Design review of a nanobody against ribosomal protein uS2c

The site on small ribosomal subunit protein uS2c from Mesostigma viride mixes exposed hydrophobic side chains with charged ones, many of them acidic. A binder has to cover the nonpolar surface while leaving the nearby charges with water or a suitable partner. All structures and outcomes here come from computation, with mutations judged by scoring the modelled interface, and none was measured in the laboratory.

Target sequence: MKSVGLEEMMEAGVHFGHQTRGWNPKMSSYIYGNRNGIHLIDLVQTARLLSEACDFLFNAAKEGKEFLFVGTKSQASDIIASEALRAESHYVNQRWLGGMLTNWSTIKTRIRKLKDLEQKEKNGILDTLPKKEAAVLKRQLYKLRKYLSGLQDMKYLPDVVIIVDQKREINAVKECIKLGIPTISLVDTNCDPTLADLPIPANDDAIRSINLLVSKLADAIYEGQRVK

Starting nanobody: EVQLVESGGRLVRTGGSLRLSCAASGRTSDIVNIGWFRQAPGKEREVVAAIFIKIGTAWHADFVKGRFTISRDNAKNTVYLQMNSLKPEDTAVYYCAARPPGYASILLPPYWGQGTQVTVSS

This is the structural model for those sequences.
């Protein structure tokens, strides 16, 4: 696996945190300083913690483990889906529905319904129904596809969950904690790093920062999956 | 509710090897991870390695990478820390710790063993 250099991280803006007033004091050891009212994240620590997370992901992937990428903010949504698919993994990029993991049995039935409706659409069966009935099913298919397409091939709960913006995704974080599922989280200066098993201090707002870090995590999974 | 007993700490020479054991008993069926921590005199306790019990995957701190390996005996509820290429800086009391569900971080487990002394001589 290629490491990420400090210059590459700086160019992506990984070190730019949030306003100093909104910080979480538990992040204090990860903060290098401040500039113009914005905390600067210590990239030496980010590089170390990213390396540790990548090693963990590589080994888990080598052992055939399954991964879920979670990130619903607009800056992360597209990269979460594309990198999860590249790593033959699962994703939630639109909205976290309560109970996606803690009520997995119910989610499985909704995934089955999604697959059933997709088959009906493919076979033209939806077009043979009365207009009112077809419209109801098409709206249902649209919603199921929107929220559950990243989970369609997930047969069991994930072994590891990767989270962009811990604060925004707090409900996913809480479900992982309840279930004892290890988490790797990008934590900005306003996050609680003790809520993640493997926190990575980073700017979680800039597209370039998210792209760089999520792609390196996905690289580790992809490379681990190719080892025999 | 979980009891942890460390063993295997002793005096070894620089460059030597040592294996620590952590036997877990009590309510062990839902432990999320077991980790090794160490504390040198006058220093803060630090995490060395952890293993997530259900998935079997290990995590190692960067400062022990390539030298220490955490592993688990599936049958005996025992976790090991194999320590190679030991340095005087590795001298510390080594603790085993366990985290059940509902606790968030590998850094703050609620259940601890009594510790075992490892001393690495020059």
């Amino acid at each position: 696996m290629k490491s990420v250099g400090l210059e590459e991280m700086m160019e992506a803006g990984v070190h730019f945190g949030h306003q100093t007033r909104g910080w979480n004091p538990k992040m204090s050891s990860y903060i290098y300083g401040n500039r113009n009212g914005i905390h600067l994240i210590d990239l030496v620590q980010t590089a170390r913690l990213l390396s540790e997370a990548c090693d963990f992901l590589f080994n888990a992937a080598k052992e055939g483990k399954e991964f879920l990428f979670v990130g619903t903010k607009s800056q992360a949504s597209d990269i979460i889906a594309s990198e999860a698919l590249r790593a033959e993994s699962h994703y939630v990029n639109q909205r976290w529905l309560g109970g996606m993991l803690t009520n997995w049995s119910t989610i499985k039935t909704r995934i089955r319904k999604l697959k059933d409706l997709e088959q009906k659409e493919k076979n033209g069966i939806l077009d043979t129904l009365p207009k009112k009935e077809a419209a109801v099913l098409k709206r249902q298919l649209y919603k199921l596809r929107k929220y559950l397409s990243g989970l369609q091939d997930m047969k069991y709960l994930p072994d590891v969950v990767i989270i962009v913006d811990q604060k925004r995704e707090i409900n996913a974080v809480k479900e992982c904690i309840k279930l004892g599922i290890p988490t790797i989280s990008l934590v900005d200066t306003n996050c609680d790093p003790t809520l993640a098993d493997l926190p990575i201090p980073a700017n979680d707002d800039a597209i370039r920062s998210i792209n760089l870090l999520v792609s390196k995590l996905a690289d580790a999974i992809y490379e681990g999956q190719r080892v025999k | 509710e979980v009891q942890l007993v460390e063993s295997g700490g002793r005096l070894v020479r620089t460059g030597g090897s040592l294996r620590l054991s952590c036997a877990a008993s009590g309510r062990t069926s839902d432990i999320v991870n077991i980790g090794w921590f160490r504390q040198a005199p006058g220093k803060e306790r630090e995490v060395v390695a952890a293993i997530f019990i259900k998935i079997g995957t290990a995590w190692h701190a960067d400062f022990v990478k390539g030298r220490f390996t955490i592993s688990r005996d599936n049958a005996k509820n025992t976790v090991y820390l194999q320590m190679n290429s030991l340095k005087p800086e590795d001298t510390a009391v080594y603790y085993c710790a366990a985290r059940p569900p509902g606790y968030a971080s590998i850094l703050l487990p609620p259940y601890w063993g009594q510790g075992t002394q490892v001393t690495v001589s020059s």

Residues are numbered sequentially along each chain, without an antibody numbering scheme. At the start, the binder's CDR2 lies against the target helix carrying F56, while CDR3 reaches target I177 and the stretch from T194 to D197.

Round 1 makes the mutation L108V in CDR3, where the leucine rests on target T194. Predicted binding is about unchanged, and the starting design is kept. The valine still meets T194, and binder S105 gains a hydrogen bond to that residue's backbone, but CDR2 loses its hydrogen bonds to target K65 and E63. Gains and losses may cancel.

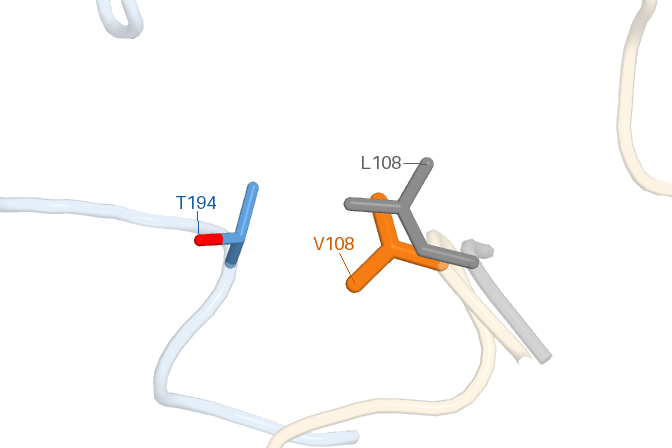
L108V beside target T194, with the old side chain in gray, the new one in orange and target residues in blue. Each close-up shows one of several predicted models, with close polar atoms joined by dashes; the text goes by what most predictions agree on, which may be fewer bonds.

Round 2 combines I55R and G56N in CDR2. Binder I55 lies against target K65 and D159 and hydrogen-bonds to that lysine through its backbone, while G56 grazes target E63. The pair is predicted to impair binding severely. The model gives no reliable placement for the new residues, so contacts cannot explain the result or assign it to either mutation.

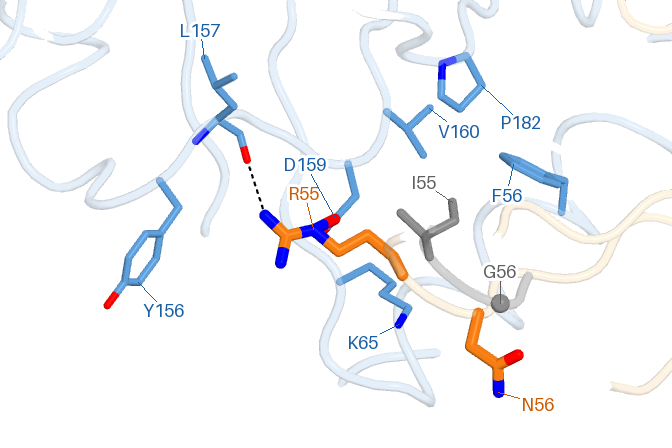
I55R and G56N, with target residues including F56, K65, D159 and P182.

Round 3 pairs T57L in CDR2 with I106F in CDR3. The threonine touches target F56, N59 and A60 and hydrogen-bonds to E63, and the isoleucine contacts target D197. This variant is inferior by the score. The phenylalanine keeps the D197 contact, but the leucine loses both F56 and the bond to E63. A poorer fit at binder position 57 is plausible, though the pairing leaves the cause open.

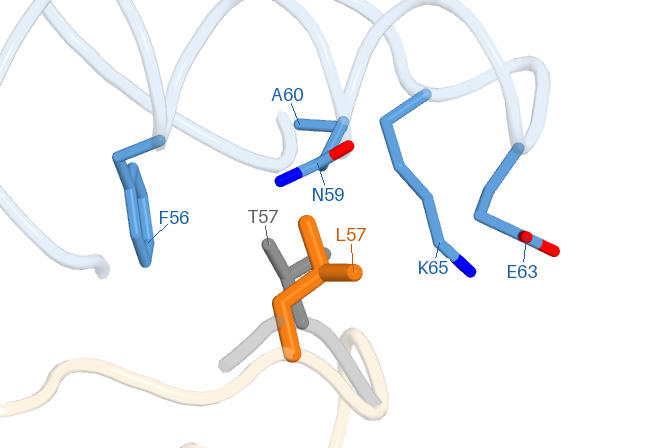
T57L among target F56, N59, A60, E63 and K65.

Round 4 tries I106K alone, replacing the isoleucine next to target D197. The result is expected to be a much weaker binder. The lysine forms no salt bridge with D197 and instead lies by target T194 and K26 in a shifted pose. Repulsion from K26, along with lost CDR2 hydrogen bonds, probably outweighs the new bonds to the T194 backbone.

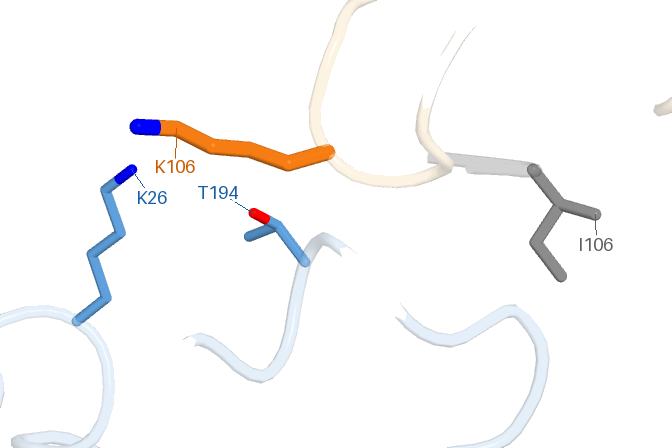
I106K near target K26 and T194, with the old binder laid onto the new pose.

Round 5 introduces T57I and P101A. Binder T57 sits on the target helix with its bond to E63, and P101 in CDR3 only brushes target I177, K178 and G180. Together they are predicted to improve binding, and this becomes the best design so far. The isoleucine gives up the hydrogen bond but fits against target F56, N59, A60 and E63, while the alanine remains peripheral. Isoleucine keeps threonine's branching at the beta carbon and adds nonpolar surface, which may suit this helix, although either mutation could contribute.

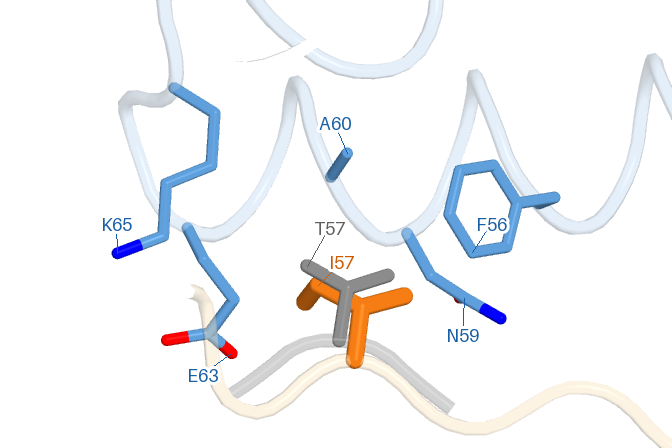
T57I with target F56, N59, A60, E63 and K65.

Round 6 applies I106F by itself to the new design, again at the residue touching target D197. The score is essentially level, so the isoleucine stays. The ring reaches target L198 as well as D197, but binder I55 loses its backbone bond to target K65. There seems to be room for an aromatic group here, with no net benefit.

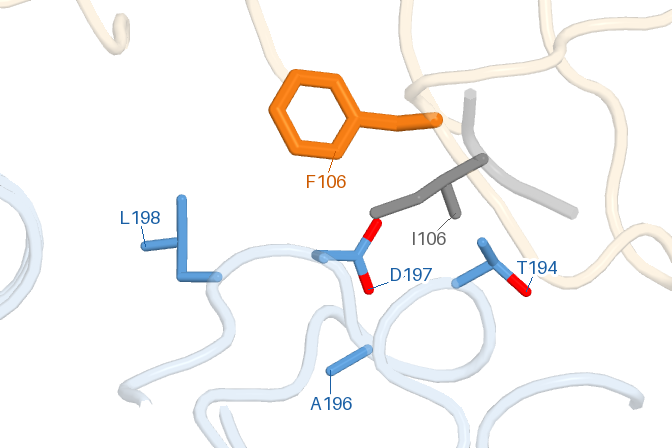
I106F beside target T194, A196, D197 and L198.

In round 7, I57V takes one carbon from the side chain that spans target F56, N59, A60 and E63. The variant is expected to be a weaker binder than the best design so far. Valine no longer reaches E63, and the backbone bond from binder I55 to target K65 disappears. Beta branching alone is apparently not enough, and length seems to matter too.

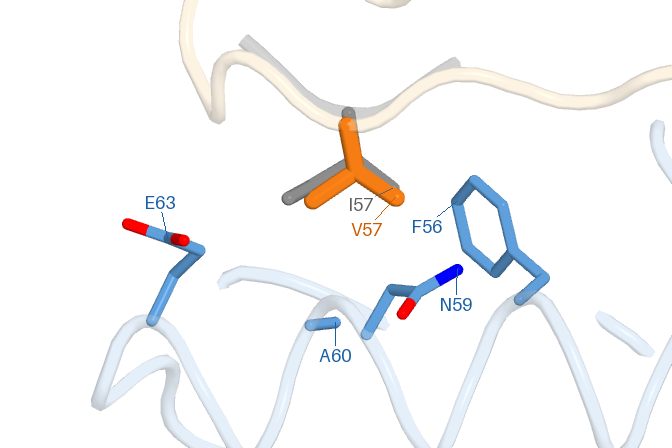
I57V against target F56, N59, A60 and E63.

Round 8 tests R99E in CDR3, where the arginine forms a salt bridge with target D197. The mutation is predicted to impair binding. The glutamate puts its negative charge near the aspartate, so the likely cause is an attraction turned into a repulsion.

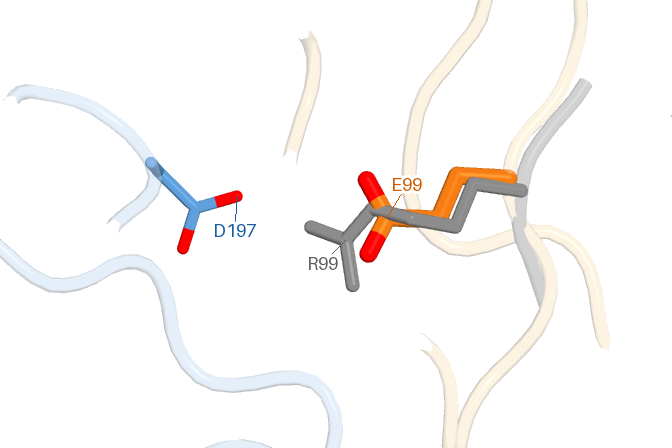
R99E next to target D197.

Round 9 brings K54R in CDR2 together with A104P in CDR3. The lysine has no lasting contact with the target, and the alanine at this stage only skims target I177, T194 and L195. By the score, the combination is inferior. The arginine hydrogen-bonds to the backbone of target L179 and the proline settles against I177, gains that do not explain the decline. Proline may constrain the loop unfavorably, but its effect is not isolated.

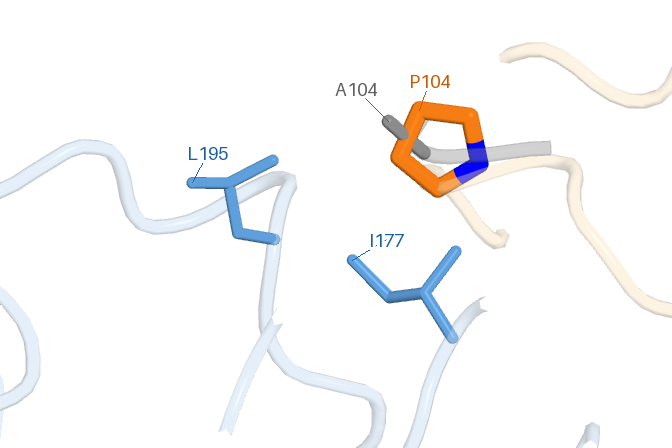
A104P with target I177 and L195.

Round 10 makes I57L and A101P, changing the isoleucine on the target helix and the alanine lying loosely along target I177 to G180. A weaker binder is expected. The leucine touches target F56, N59 and A60 but misses E63, and the restored proline makes only faint contact. As with valine, the lost reach to E63 may matter, though the proline could share responsibility.

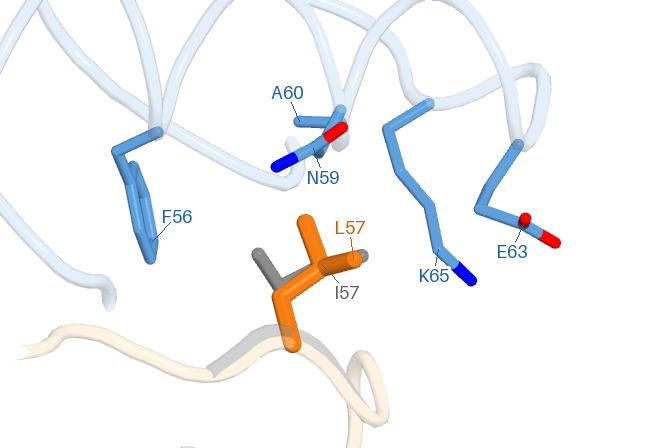
I57L among target F56, N59, A60, E63 and K65.

Round 11 tries N33S in CDR1, where the asparagine is in marginal contact with target D197. The variant is superior by the score and becomes the best design so far. The serine makes no persistent contact with the target, while binder A104 regains its packing against target I177. The benefit may be indirect, with a smaller side chain letting the neighboring loops settle.

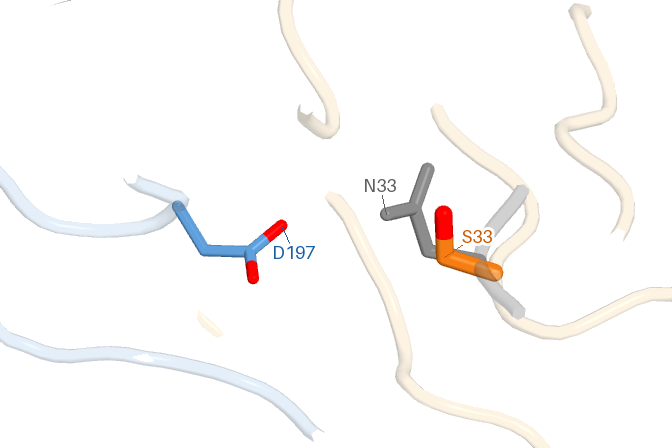
N33S near target D197.

Round 12 combines F52L and I57M in CDR2. Binder F52 lies against target F56, P182 and D197, and I57 covers target F56, N59, A60 and E63. These mutations are predicted to impair binding greatly. The leucine loses D197, and the methionine retains only F56. New salt bridges, from binder K54 to target D159 and from binder D62 to target R48, do not appear to compensate. This suggests that close packing in CDR2 is central, although the two mutations cannot be judged separately.

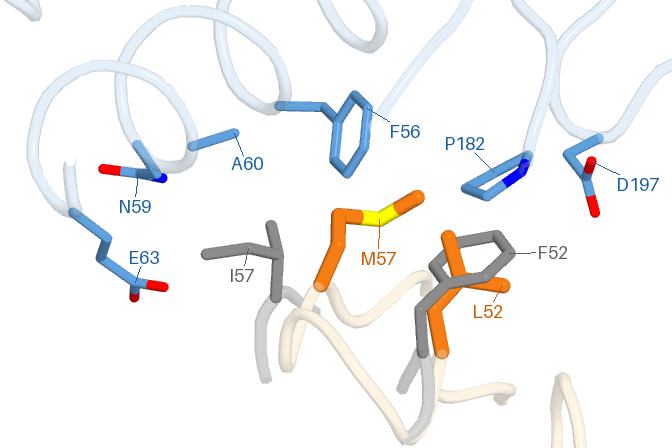
F52L and I57M with target F56, N59, A60, E63, P182 and D197.

Round 13 makes A104T, at an alanine now nestled against target I177 and L195. The variant is probably inferior by the score and is not carried forward. The threonine keeps L195 and loses I177. A larger, more polar side chain may fit poorly between these hydrophobic residues.

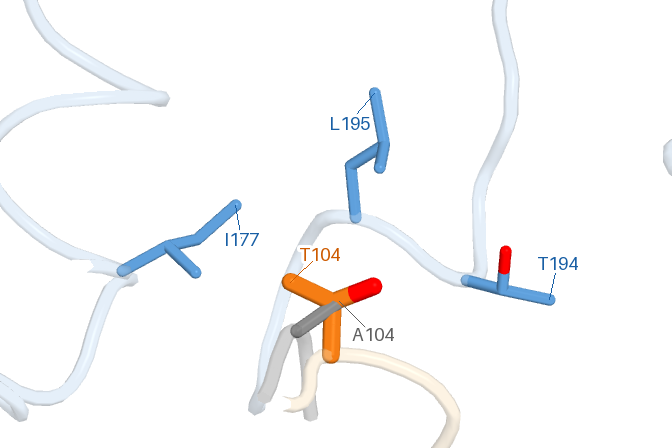
A104T beside target I177, T194 and L195.

Round 14 returns to L108V, with the leucine still resting on target T194. This time the mutation is predicted to improve binding, and it is kept. The valine holds the T194 contact, binder S105 gains packing against target A196 and D197, and binder I106 against D197, although A104 loses target I177. The shorter side chain may let CDR3 lie closer to this stretch. Unlike in round 1, no CDR2 hydrogen bond is lost, which could explain why the same mutation fares differently.

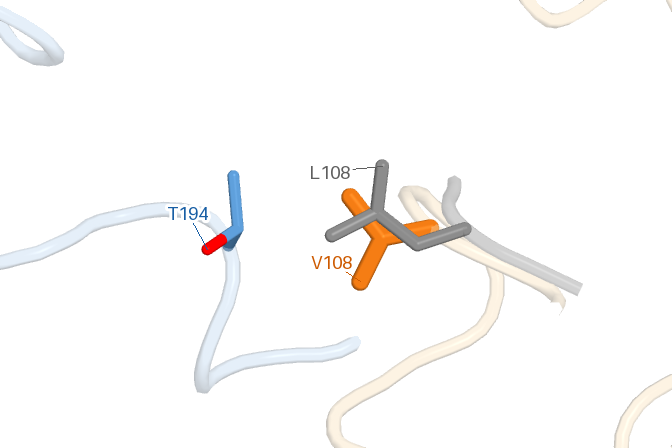
L108V next to target T194.

The best design overall comes from round 14 and carries N33S, T57I, P101A and L108V. It is expected to be a much stronger binder than the starting nanobody, and its interface is modelled with confidence.

Final sequence: EVQLVESGGRLVRTGGSLRLSCAASGRTSDIVSIGWFRQAPGKEREVVAAIFIKIGIAWHADFVKGRFTISRDNAKNTVYLQMNSLKPEDTAVYYCAARPAGYASILVPPYWGQGTQVTVSS

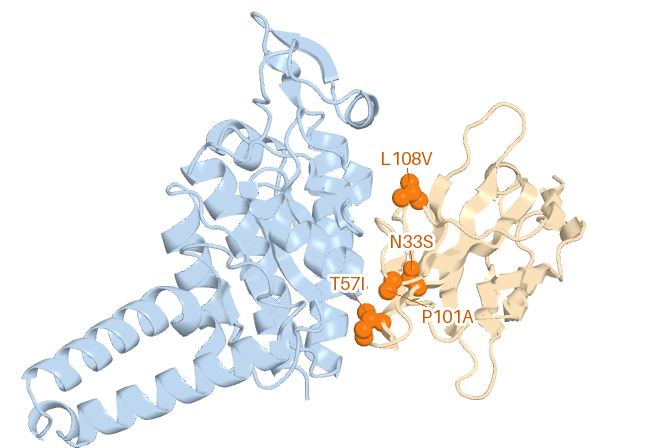
The whole final complex, with the target in pale blue, the binder in pale orange and the side chains that differ from the start as orange spheres.

The predictions favor a binder that surrounds target F56 with closely fitting hydrophobic side chains: aromatics at binder positions 52 and 59, and isoleucine at 57, which also reaches target E63. Beside them, binder I55 supplies packing and a backbone hydrogen bond to target K65. A positive residue is favored at binder position 99, opposite target D197. The salt bridge from binder K65 to target D55 and the backbone bond from binder G102 to target I177 appear in both the starting and final models, though these binder positions, like W59, are untested.

Elsewhere the predictions favor small side chains, with serine at binder position 33, valine at 108 once the other mutations are present, and probably alanine at 104. Position 106 accepts isoleucine or phenylalanine. They argue against a negative charge at 99, lysine at 106 and a shortened side chain at 57, and against the paired replacements I55R with G56N and F52L with I57M.